# Reading a Nanobody Interface on PhoB, Step by Step

The target is PhoB, the phosphate regulon transcriptional regulatory protein, here from Chlorobiales. It is a response regulator that helps bacteria adjust to scarce phosphate.

Target sequence: MNPRTILIADDESQYVSWLRTRLEQEGYNIVWARDAAETLAHLSQKPEVVLLDLMNDSNGLELCRQLRALPEGKSVPIIMLASKSEESDEVLGLELGADDFLSKTTSPKVLSARIKNVLKRYHVNAREELTRLKIGDLEIDRSSHTVRLDEKDIFLPRKEFELLWILATNKGKVFSREMLLRRVWGENIYVTDRTVDVHICKVRQRLGKFGEDAIETIKGVGYRLKF

The binder is a nanobody, numbered sequentially along its chain.

Starting design: QVQLVESGGGLVQAGGSLRLSCAASGSNFTIYFTGWYRQAPGKQRDFLAVITSDGSTAYADSVKGRFTISRDNAKNTAYLQMNSLKVEDTAVYYCAALIRSPSLELYWGQGTQVTVSS

Structure prediction before any mutation:
């Protein structure tokens, strides 16, 4: 796989042709997918970034959810693009695991900068000393973005995975909502303390009884993994 | 609890055809897509084909034109029709499906052996 490959999931051929030209000038290889099936198929080529159109009837949100459920899509940076969107679409896209959400009216220079930012974070995480962590029957592998409980794979979207990783690598430490927000979402102005609460709830649900027992809410302070 | 079961594998001569089935069983589940993969000894698992809930399909270049994915929603079964089989198609074939029951998870079948003899 060429390490500079971008998957564009969008059915508007004129927009894609225009965007491809700009991104190829910056040294990217472009793979184009026109629908959900093609997007899923091309994900096997391990693109470094997915540019995902919101599409009519919010089909892009559903596709984002589906990509994050796949081994190849668990950690890949996803930037959602929309011609027209409500604030609720943007919030939901980020909550479903997108790394950024932009208007299609965004200039190519700004888009390129956003792509570089998500790639920088992705490559920094891949270059860190990679560790596997086992807590009882829970296994976490940061390099492959995999979580197993009782040897069964459990899908965690990127943000849920990062929350679990932070708590698990710092067992017993209480993290405030502000600390978790900053570490996982950075300076994204569209997310709040409630976003952290929703994601913790989802992590607990996905881990079943283990999650309910291990992830503790410290009222008025934050969250910790108590094992 | 949802289970995926592959069937239809076996021994076939080069140039022949096989039809694999991937049946999902259980109660109260929804299939979002089904895909087929294969793995030859000592090699990585390769993507072959996918069919989504709206019926869209996509194929790996290595099998395009020879393999066809389809499904029967009433039976919760996906099929892989494999034509013009080559010795290089020898592998264990797996289906995978993204299913909600009640959480959204990727399920894998047990695998079925396909052996293509010259």
């Amino acid at each position: 796989m060429n390490p500079r490959t971008i998957l564009i999931a969008d059915d508007e051929s004129q927009y894609v042709s225009w965007l491809r030209t700009r991104l190829e000038q910056e040294g990217y290889n472009i793979v184009w997918a026109r629908d959900a099936a093609e997007t899923l198929a091309h994900l096997s080529q391990k693109p470094e970034v997915v540019l995902l159109d919101l599409m009519n009837d919010s089909n892009g949100l559903e596709l984002c959810r589906q990509l994050r459920a796949l081994p190849e899509g668990k950690s890949v940076p996803i930037i959602m693009l929309a011609s027209k969107s409500e604030e609720s679409d943007e919030v939901l896209g980020l909550e479903l695991g997108a790394d950024d959400f932009l208007s299609k009216t965004t200039s190519p220079k700004v888009l390129s900068a956003r792509i570089k930012n998500v790639l920088k974070r992705y490559h920094v995480n891949a270059r860190e000393e990679l560790t596997r962590l086992k807590i009882g029957d829970l296994e976490i592998d940061r390099s492959s973005h995999t979580v197993r409980l009782d040897e069964k794979d459990i899908f965690l979207p990127r943000k849920e995975f990062e929350l679990l990783w932070i708590l698990a690598t710092n067992k017993g430490k209480v993290f405030s909502r502000e600390m978790l927000l900053r570490r996982v979402w950075g300076e994204n102005i569209y997310v709040t303390d409630r976003t952290v609460d929703v994601h913790i709830c989802k992590v607990r649900q996905r881990l079943g009884k283990f999650g309910e027992d291990a992830i503790e809410t410290i009222k008025g302070v934050g969250y910790r993994l108590k094992f | 609890q949802v289970q995926l079961v592959e069937s239809g594998g076996g021994l076939v001569q080069a140039g022949g055809s096989l039809r694999l089935s991937c049946a999902a069983s259980g109660s109260n589940f929804t299939i979002y897509f089904t895909g087929w993969y294969r793995q030859a000894p000592g090699k990585q698992r390769d993507f072959l084909a996918v069919i989504t809930s709206d019926g869209s399909t996509a194929y790996a270049d290595s099998v395009k034109g020879r393999f066809t994915i389809s499904r029967d929603n009433a039976k919760n079964t996906a099929y892989l029709q494999m034509n013009s089989l080559k010795v290089e198609d020898t592998a264990v074939y797996y289906c995978a499906a993204l299913i909600r029951s009640p959480s959204l998870e990727l399920y894998w079948g047990q695998g079925t052996q396909v052996t293509v003899s010259s």

Everything below, structures and outcomes alike, comes from computation; no assay stands behind it.

The starting design is modelled against two stretches of the target, one around Asp35 to Ser44 and the other around Asn59 to Pro71. In CDR1, the binder's Tyr32 lies against the target's Glu62 and Gln66, while Phe33 reaches Leu40, Gln66 and Leu70. Framework residue Phe47 covers Ala41. In CDR2, Val50, Thr52 and Ala58 line up along Ala36, Ala37, Glu38 and Leu40. In CDR3, Leu98 meets Gln66 and Ala69, Leu104 meets Arg65, and Leu106 meets Leu70 and Pro71. Arg100, also in CDR3, sits near the target's Arg65, so two positive charges face each other.

Each step edits the parent sequence, meaning the best design so far.

## Step 1: Positions 54 and 105

Problem: Are aspartate 54 to lysine and glutamate 105 to aspartate, made together, likely to strengthen binding?

Solution: No, they probably weaken it, and by a large margin. The parent sequence stays as it is. Asp54 in CDR2 and Glu105 in CDR3 make no steady contact with the target, and the variant has no reliable modelled placement. The contacts therefore don't explain the drop, and the pair can't be separated.

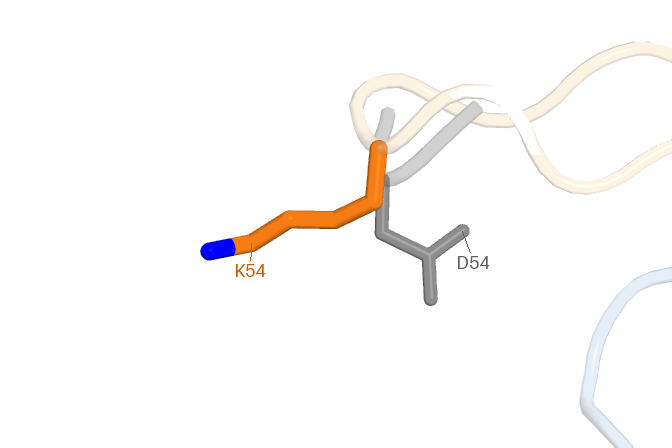
Aspartate 54 to lysine, with the old side chain gray and the new one orange, laid onto the earlier design's pose; no target residue (these would be blue) is close enough to be drawn. Only one of the repeated predictions is pictured each time, with dashes for its possible hydrogen bonds; only those that persist from model to model count as bonds in the text.

## Step 2: Positions 32 and 100

Problem: What do tyrosine 32 to serine and arginine 100 to glutamine do to the binder's affinity for the target?

Solution: They lower it sharply, by prediction, and the parent sequence is kept. Tyr32 had covered the target's Glu62 and Gln66, and Arg100 had faced Arg65. No dependable pose emerges for the variant. Serine's short side chain may offer too little to Glu62 and Gln66. Glutamine does remove a like charge near Arg65, but any benefit from that doesn't rescue the pair.

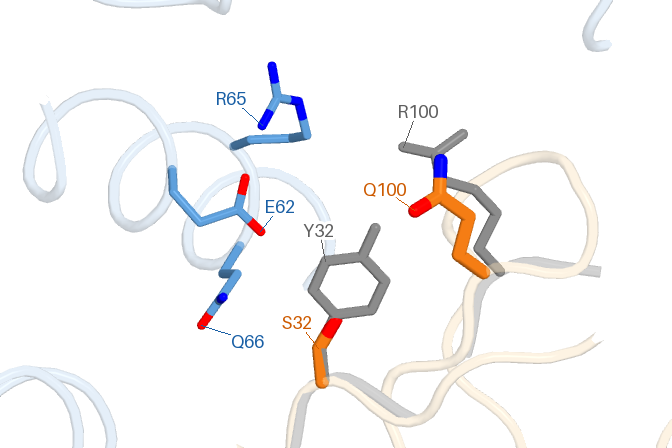
Tyrosine 32 to serine and arginine 100 to glutamine, laid onto the earlier design's pose, with the target's Glu62, Arg65 and Gln66.

## Step 3: Positions 98 and 106

Problem: Should leucine 98 to valine with leucine 106 to proline be considered a gain-of-binding variant?

Solution: No, it is predicted to lose binding, and heavily. The parent sequence doesn't change. Both leucines belong to CDR3: Leu98 rests on the target's Gln66 and Ala69, Leu106 on Leu70 and Pro71. The model can't settle the variant at the site. Both replacements are smaller than leucine, so lost nonpolar surface is a plausible reason, though neither edit is tested alone.

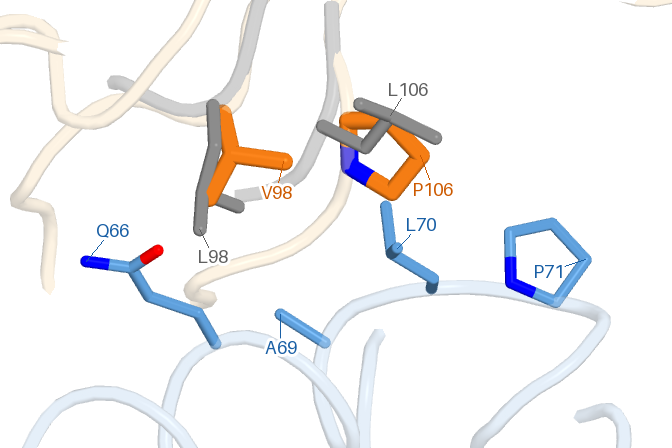
Leucine 98 to valine and leucine 106 to proline, laid onto the earlier design's pose, with the target's Gln66, Ala69, Leu70 and Pro71.

## Step 4: Positions 58 and 98

Problem: Does the variant with alanine 58 to aspartate and leucine 98 to phenylalanine bind the target less or more avidly than the parent sequence?

Solution: Far less avidly, according to the prediction, so neither edit is carried forward. Ala58 in CDR2 is a small residue against the target's Ala37 and Glu38, and Leu98 touches Gln66 and Ala69. The variant's own contacts can't be read with confidence. Aspartate brings a negative charge toward Glu38, which may contribute; the larger phenylalanine may share the blame.

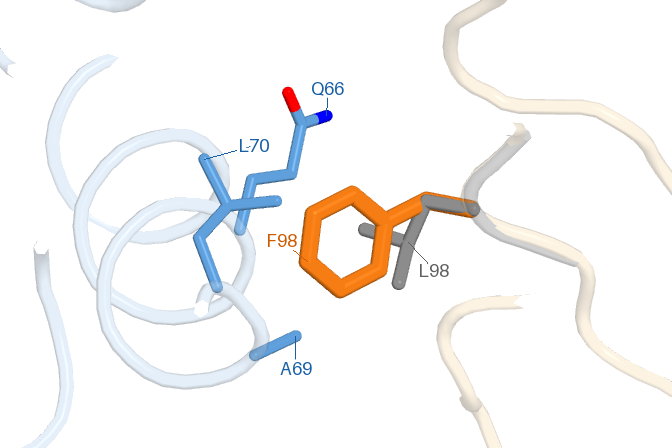
Leucine 98 to phenylalanine, laid onto the earlier design's pose, with the target's Gln66, Ala69 and Leu70.

## Step 5: Positions 32 and 52

Problem: Are tyrosine 32 to arginine and threonine 52 to isoleucine likely to strengthen binding?

Solution: No, the pair probably weakens it greatly. The parent sequence holds. Thr52 in CDR2 sits against the target's Ala36 and Ala37, and Tyr32 against Glu62 and Gln66. The variant yields no trustworthy arrangement. Arginine's positive charge might have been expected to suit Glu62, so charge doesn't explain the result. Isoleucine is bulkier than threonine and may crowd the two alanines.

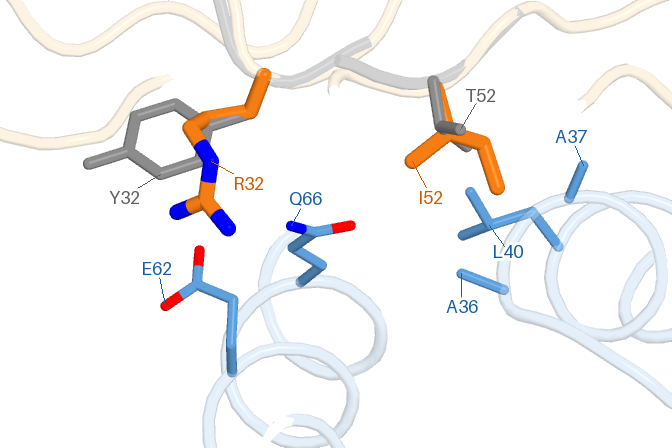
Tyrosine 32 to arginine and threonine 52 to isoleucine, laid onto the earlier design's pose, with the target's Ala36, Ala37, Leu40, Glu62 and Gln66.

## Step 6: Positions 32 and 54

Problem: What do tyrosine 32 to asparagine and aspartate 54 to lysine do to the binder's affinity for the target?

Solution: They raise it, by prediction, and plainly so. Both edits enter the parent sequence. Tyr32 had lain across the target's Glu62 and Gln66; Asn32 instead forms a hydrogen bond to Gln66. Asp54 had no steady contact, while Lys54 comes only marginally close to the target's Asp57. A polar pairing at Gln66 is a likely part of the gain, but the edits arrive together. Lysine 54 also appeared in the unsuccessful pair of step 1, so its effect may depend on its partner.

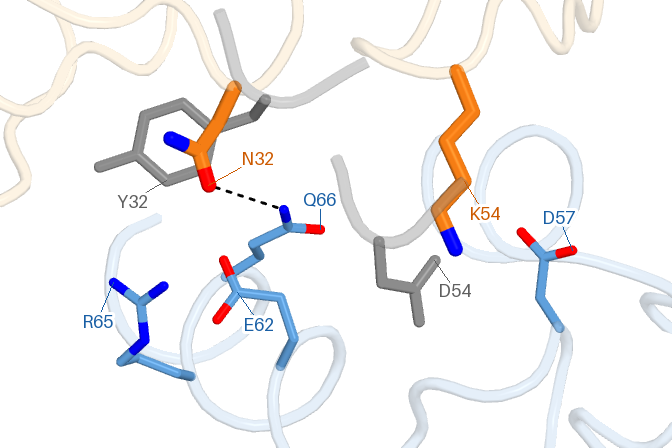
Tyrosine 32 to asparagine and aspartate 54 to lysine, with the target's Asp57, Glu62, Arg65 and Gln66.

## Step 7: Positions 98 and 100

Problem: Should leucine 98 to methionine with arginine 100 to tyrosine be considered a gain-of-binding variant?

Solution: No, a large loss of binding is predicted, and the parent sequence from step 6 stands. This time the contacts can be followed. Met98 keeps the target's Ala69 and adds Leu70 but gives up Gln66. Tyr100 has only slight contact with Arg65. Elsewhere, Phe33 gains Gln66 and Leu104 loses Ala69. These shifts are modest, and they don't clearly account for so large a drop.

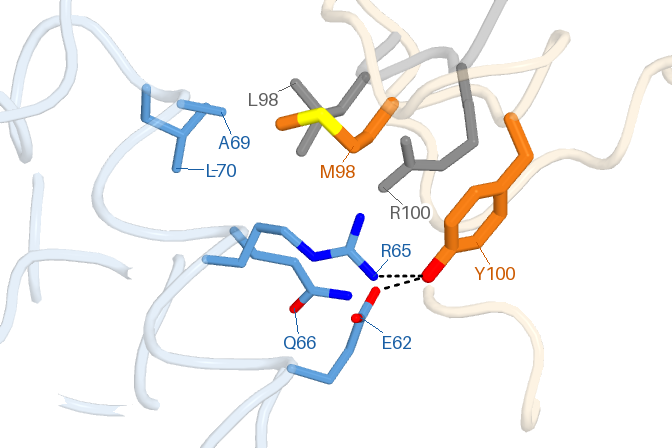
Leucine 98 to methionine and arginine 100 to tyrosine, with the target's Glu62, Arg65, Gln66, Ala69 and Leu70.

## Step 8: Positions 33 and 52

Problem: Does the variant with phenylalanine 33 to asparagine and threonine 52 to alanine bind the target less or more avidly than the parent sequence?

Solution: Much less avidly, as modelled, and the parent sequence is retained. Phe33 in CDR1 lies against the target's Leu40 and Leu70, while Thr52 meets Ala36 and Ala37. The altered binder finds no well-defined position. Asparagine is polar and lacks the aromatic ring, so it probably suits the two leucines poorly. Thr52 changes too, so the loss can't be assigned to one edit.

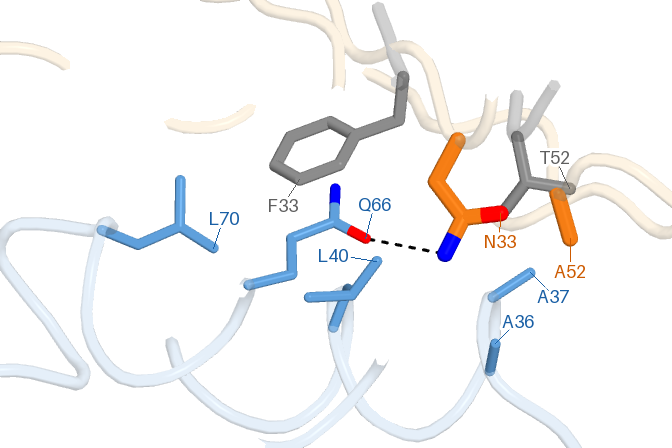
Phenylalanine 33 to asparagine and threonine 52 to alanine, with the target's Ala36, Ala37, Leu40, Gln66 and Leu70.

## Step 9: Positions 98 and 106

Problem: Are leucine 98 to isoleucine and leucine 106 to tyrosine likely to strengthen binding?

Solution: No, they probably weaken it severely. The parent sequence remains. Leu98 had touched the target's Gln66 and Ala69, and Leu106 had touched Leu70 and Pro71; the replacement contacts are too uncertain to interpret. Isoleucine stays nonpolar and close to leucine in size, whereas tyrosine is larger and carries a polar hydroxyl. That mismatch at position 106 is one possible reason.

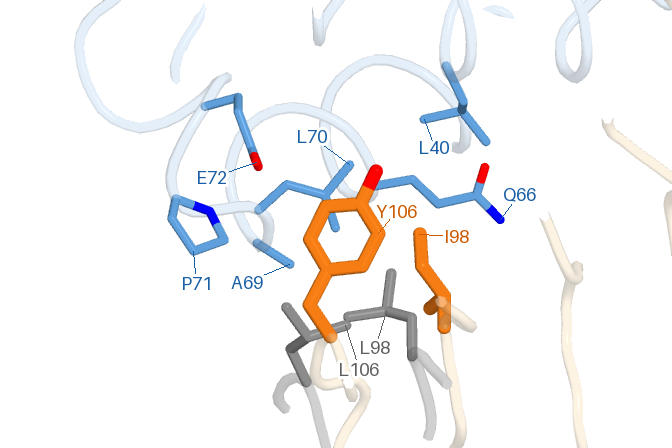
Leucine 98 to isoleucine and leucine 106 to tyrosine, with the target's Leu40, Gln66, Ala69, Leu70, Pro71 and Glu72.

## Step 10: Positions 100 and 104

Problem: What do arginine 100 to leucine and leucine 104 to valine do to the binder's affinity for the target?

Solution: They lower it by a wide margin, by prediction, so the parent sequence is unchanged. Arg100 faces the target's Arg65, and Leu104 in CDR3 now spans Arg65, Gln66 and Ala69. The variant lacks a credible pose. Replacing arginine removes the like charge, yet the pair still fails. Valine is smaller than leucine and may cover less of that three-residue patch.

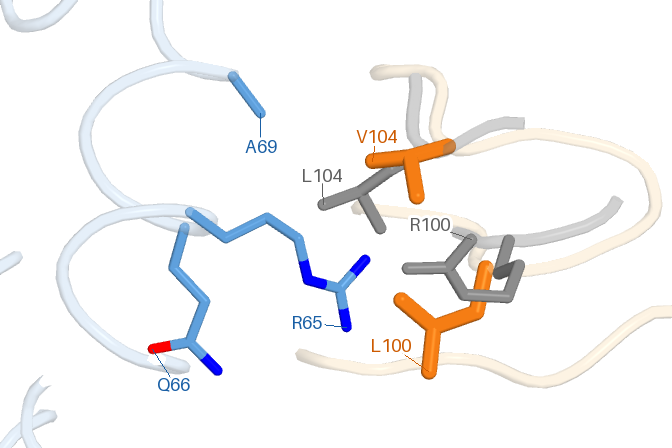
Arginine 100 to leucine and leucine 104 to valine, with the target's Arg65, Gln66 and Ala69.

## Step 11: Positions 98 and 104

Problem: Should leucine 98 to alanine with leucine 104 to glutamine be considered a gain-of-binding variant?

Solution: No, it is expected to lose a great deal of binding. The parent sequence carries on. Both leucines share the target's Gln66 and Ala69, and Leu104 also reaches Arg65. With the edits, the modelled interface is no longer dependable. Alanine is smaller and glutamine is polar, so the pair probably sacrifices nonpolar contact, though the share of each is unknown.

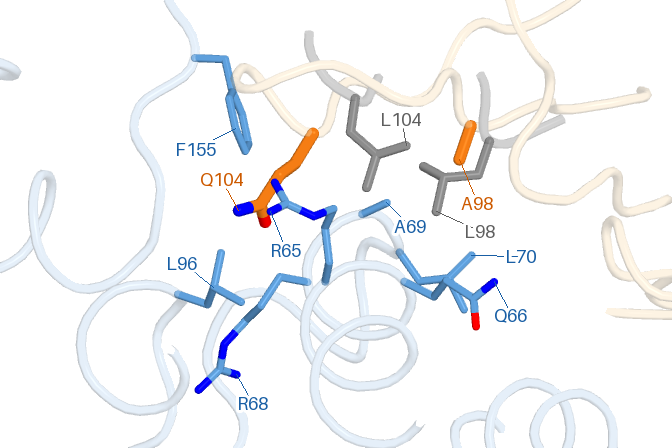
Leucine 98 to alanine and leucine 104 to glutamine, with the target's Arg65, Gln66, Arg68, Ala69, Leu70, Leu96 and Phe155.

## Step 12: Positions 57 and 58

Problem: Does the variant with threonine 57 to alanine and alanine 58 to lysine bind the target less or more avidly than the parent sequence?

Solution: Far less avidly, the prediction says, and both edits are dropped. Thr57 in CDR2 only grazes the target's Ala37, while Ala58 sits against Ala37 and Glu38. The variant's placement is unresolved. Lysine's charge is opposite to Glu38's, so repulsion can't be the reason here. Its much greater size may be, since Ala58 occupies a close contact.

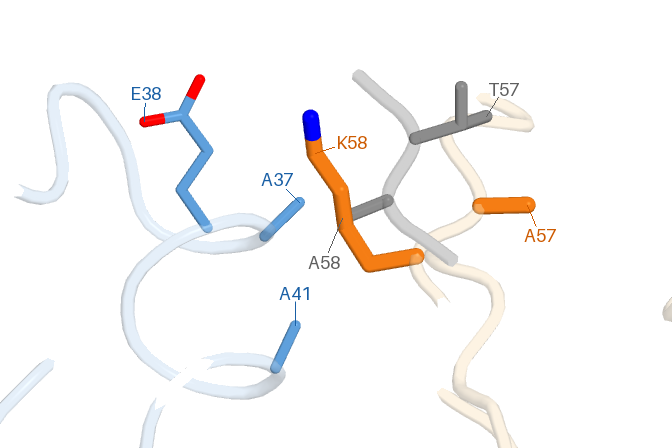
Threonine 57 to alanine and alanine 58 to lysine, with the target's Ala37, Glu38 and Ala41.

## Step 13: Positions 56 and 100

Problem: Are serine 56 to asparagine and arginine 100 to proline likely to strengthen binding?

Solution: No, they probably weaken it substantially. The parent sequence persists. Ser56 in CDR2 makes only light contact with the target's Asp35 and Ala37, and Arg100 faces Arg65. The model offers no convincing pose for the variant. Losing the like charge at Arg65 would not be expected to hurt, so the known contacts leave the result unexplained.

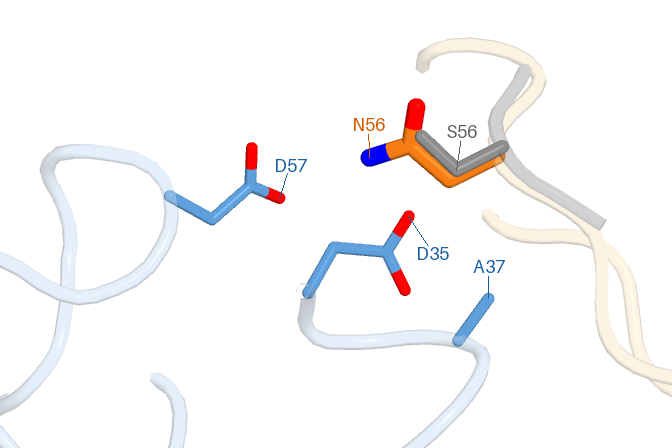
Serine 56 to asparagine, laid onto the earlier design's pose, with the target's Asp35, Ala37 and Asp57.

## Step 14: Positions 56 and 104

Problem: What do serine 56 to phenylalanine and leucine 104 to isoleucine do to the binder's affinity for the target?

Solution: They lower it steeply, by prediction, and the parent sequence is kept. Ser56 lies at the margin near the target's Asp35 and Ala37; Leu104 covers Arg65, Gln66 and Ala69. No firm pose is available for comparison. Phenylalanine is far larger than serine and may crowd that edge, but the change at 104 could matter as much.

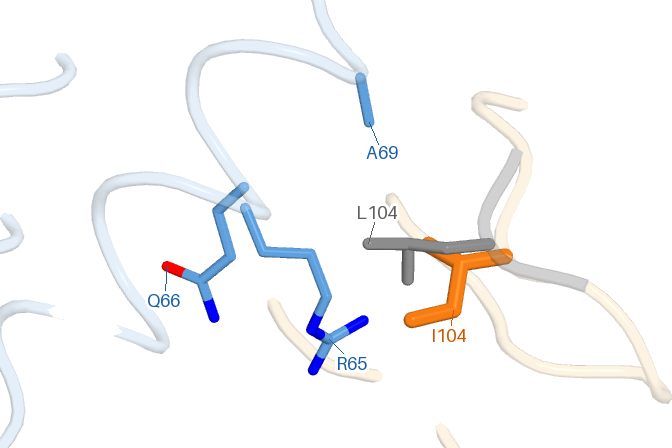
Leucine 104 to isoleucine, laid onto the earlier design's pose, with the target's Arg65, Gln66 and Ala69.

## Step 15: Positions 100 and 105

Problem: Should arginine 100 to glutamate with glutamate 105 to asparagine be considered a gain-of-binding variant?

Solution: Yes, it is predicted to gain binding, and by a large margin. Both edits join the parent sequence. Arg100 had placed its positive charge near the target's Arg65; Glu100 reverses the sign and forms a salt bridge with that residue. Position 105 has no steady target contact before or after. The charge reversal is therefore the likelier source of the gain, although the edits aren't tested separately.

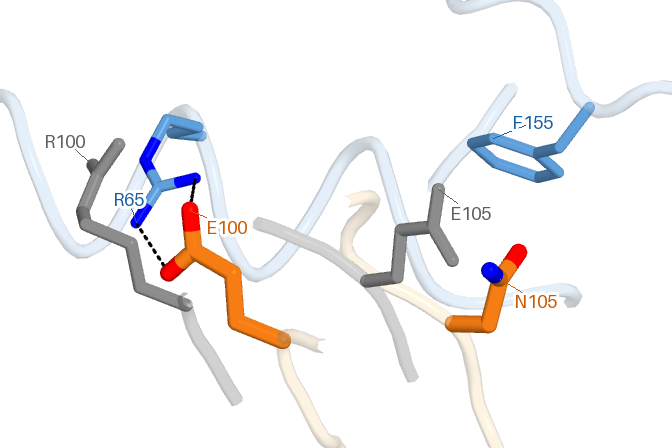
Arginine 100 to glutamate and glutamate 105 to asparagine, with the target's Arg65 and Phe155.

## Step 16: Positions 32 and 50

Problem: Does the variant with asparagine 32 to glutamine and valine 50 to tryptophan bind the target less or more avidly than the parent sequence?

Solution: Much less avidly, by prediction, so the parent sequence from step 15 is kept. Asn32 holds a hydrogen bond to the target's Gln66, and Val50 in CDR2 nestles against Ala37 and Leu40. The variant's pose is not reliable enough to show what replaces them. Tryptophan is much larger than valine and may not fit there; glutamine's longer side chain may also disturb the polar contact.

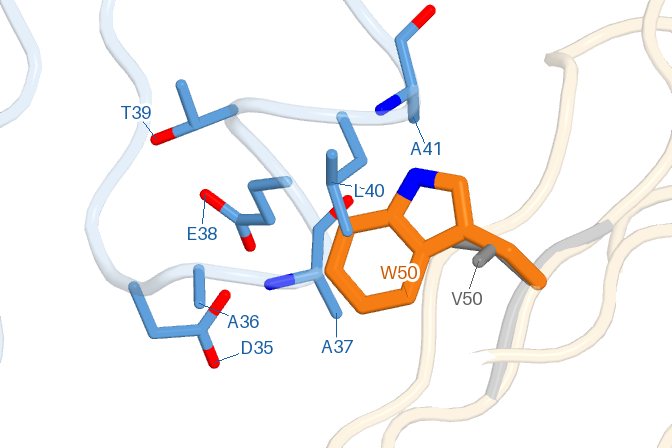
Valine 50 to tryptophan, laid onto the earlier design's pose, with the target's Asp35, Ala36, Ala37, Glu38, Thr39, Leu40 and Ala41.

## The final design

The best design overall is the parent sequence from step 15. It differs from the start by Asn32, Lys54, Glu100 and Asn105, and is predicted to bind far better.

Final design: QVQLVESGGGLVQAGGSLRLSCAASGSNFTINFTGWYRQAPGKQRDFLAVITSKGSTAYADSVKGRFTISRDNAKNTAYLQMNSLKVEDTAVYYCAALIESPSLNLYWGQGTQVTVSS

In its confidently modelled interface, Lys54 now forms a hydrogen bond to the target's Asn59, alongside the Asn32 and Glu100 contacts.

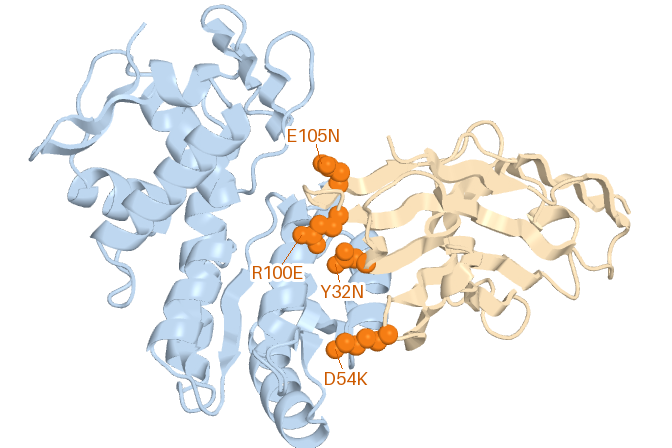
The whole final complex, with the target pale blue, the binder pale orange and the side chains that differ from the start shown as orange spheres.

## What this target wants from a binder

The predictions favor a nonpolar core with a few well-placed polar contacts. In CDR3, leucine is the best residue tried at 98, 104 and 106, facing the target's stretch from Arg65 to Pro71. Smaller, larger and similarly sized replacements all sit in losing pairs, so even conservative swaps deserve caution. Phe33 supplies aromatic surface to Leu40 and Leu70, and polar asparagine there belongs to a losing pair.

CDR2 appears to need compact residues against the target's Ala36 to Leu40: Val50, Thr52 and Ala58. Bulk at 50, either isoleucine or alanine at 52, and a charged side chain at 58 all accompany large predicted losses. Phe47 covers Ala41 throughout but is never varied, so its importance is untested.

The clearest charge lesson is at position 100. Facing the target's Arg65, the predictions favor a negative side chain; arginine is a poor match, and merely removing its charge never produces a gain in the pairs tried. At position 32, asparagine suits Gln66, while serine, arginine and glutamine appear only in losing pairs. Lysine at 54 can reach Asn59 in the final design, but its benefit remains uncertain because its two trials disagree.

Nearly every edit is tested with a partner, so these are preferences to check one at a time, not settled rules.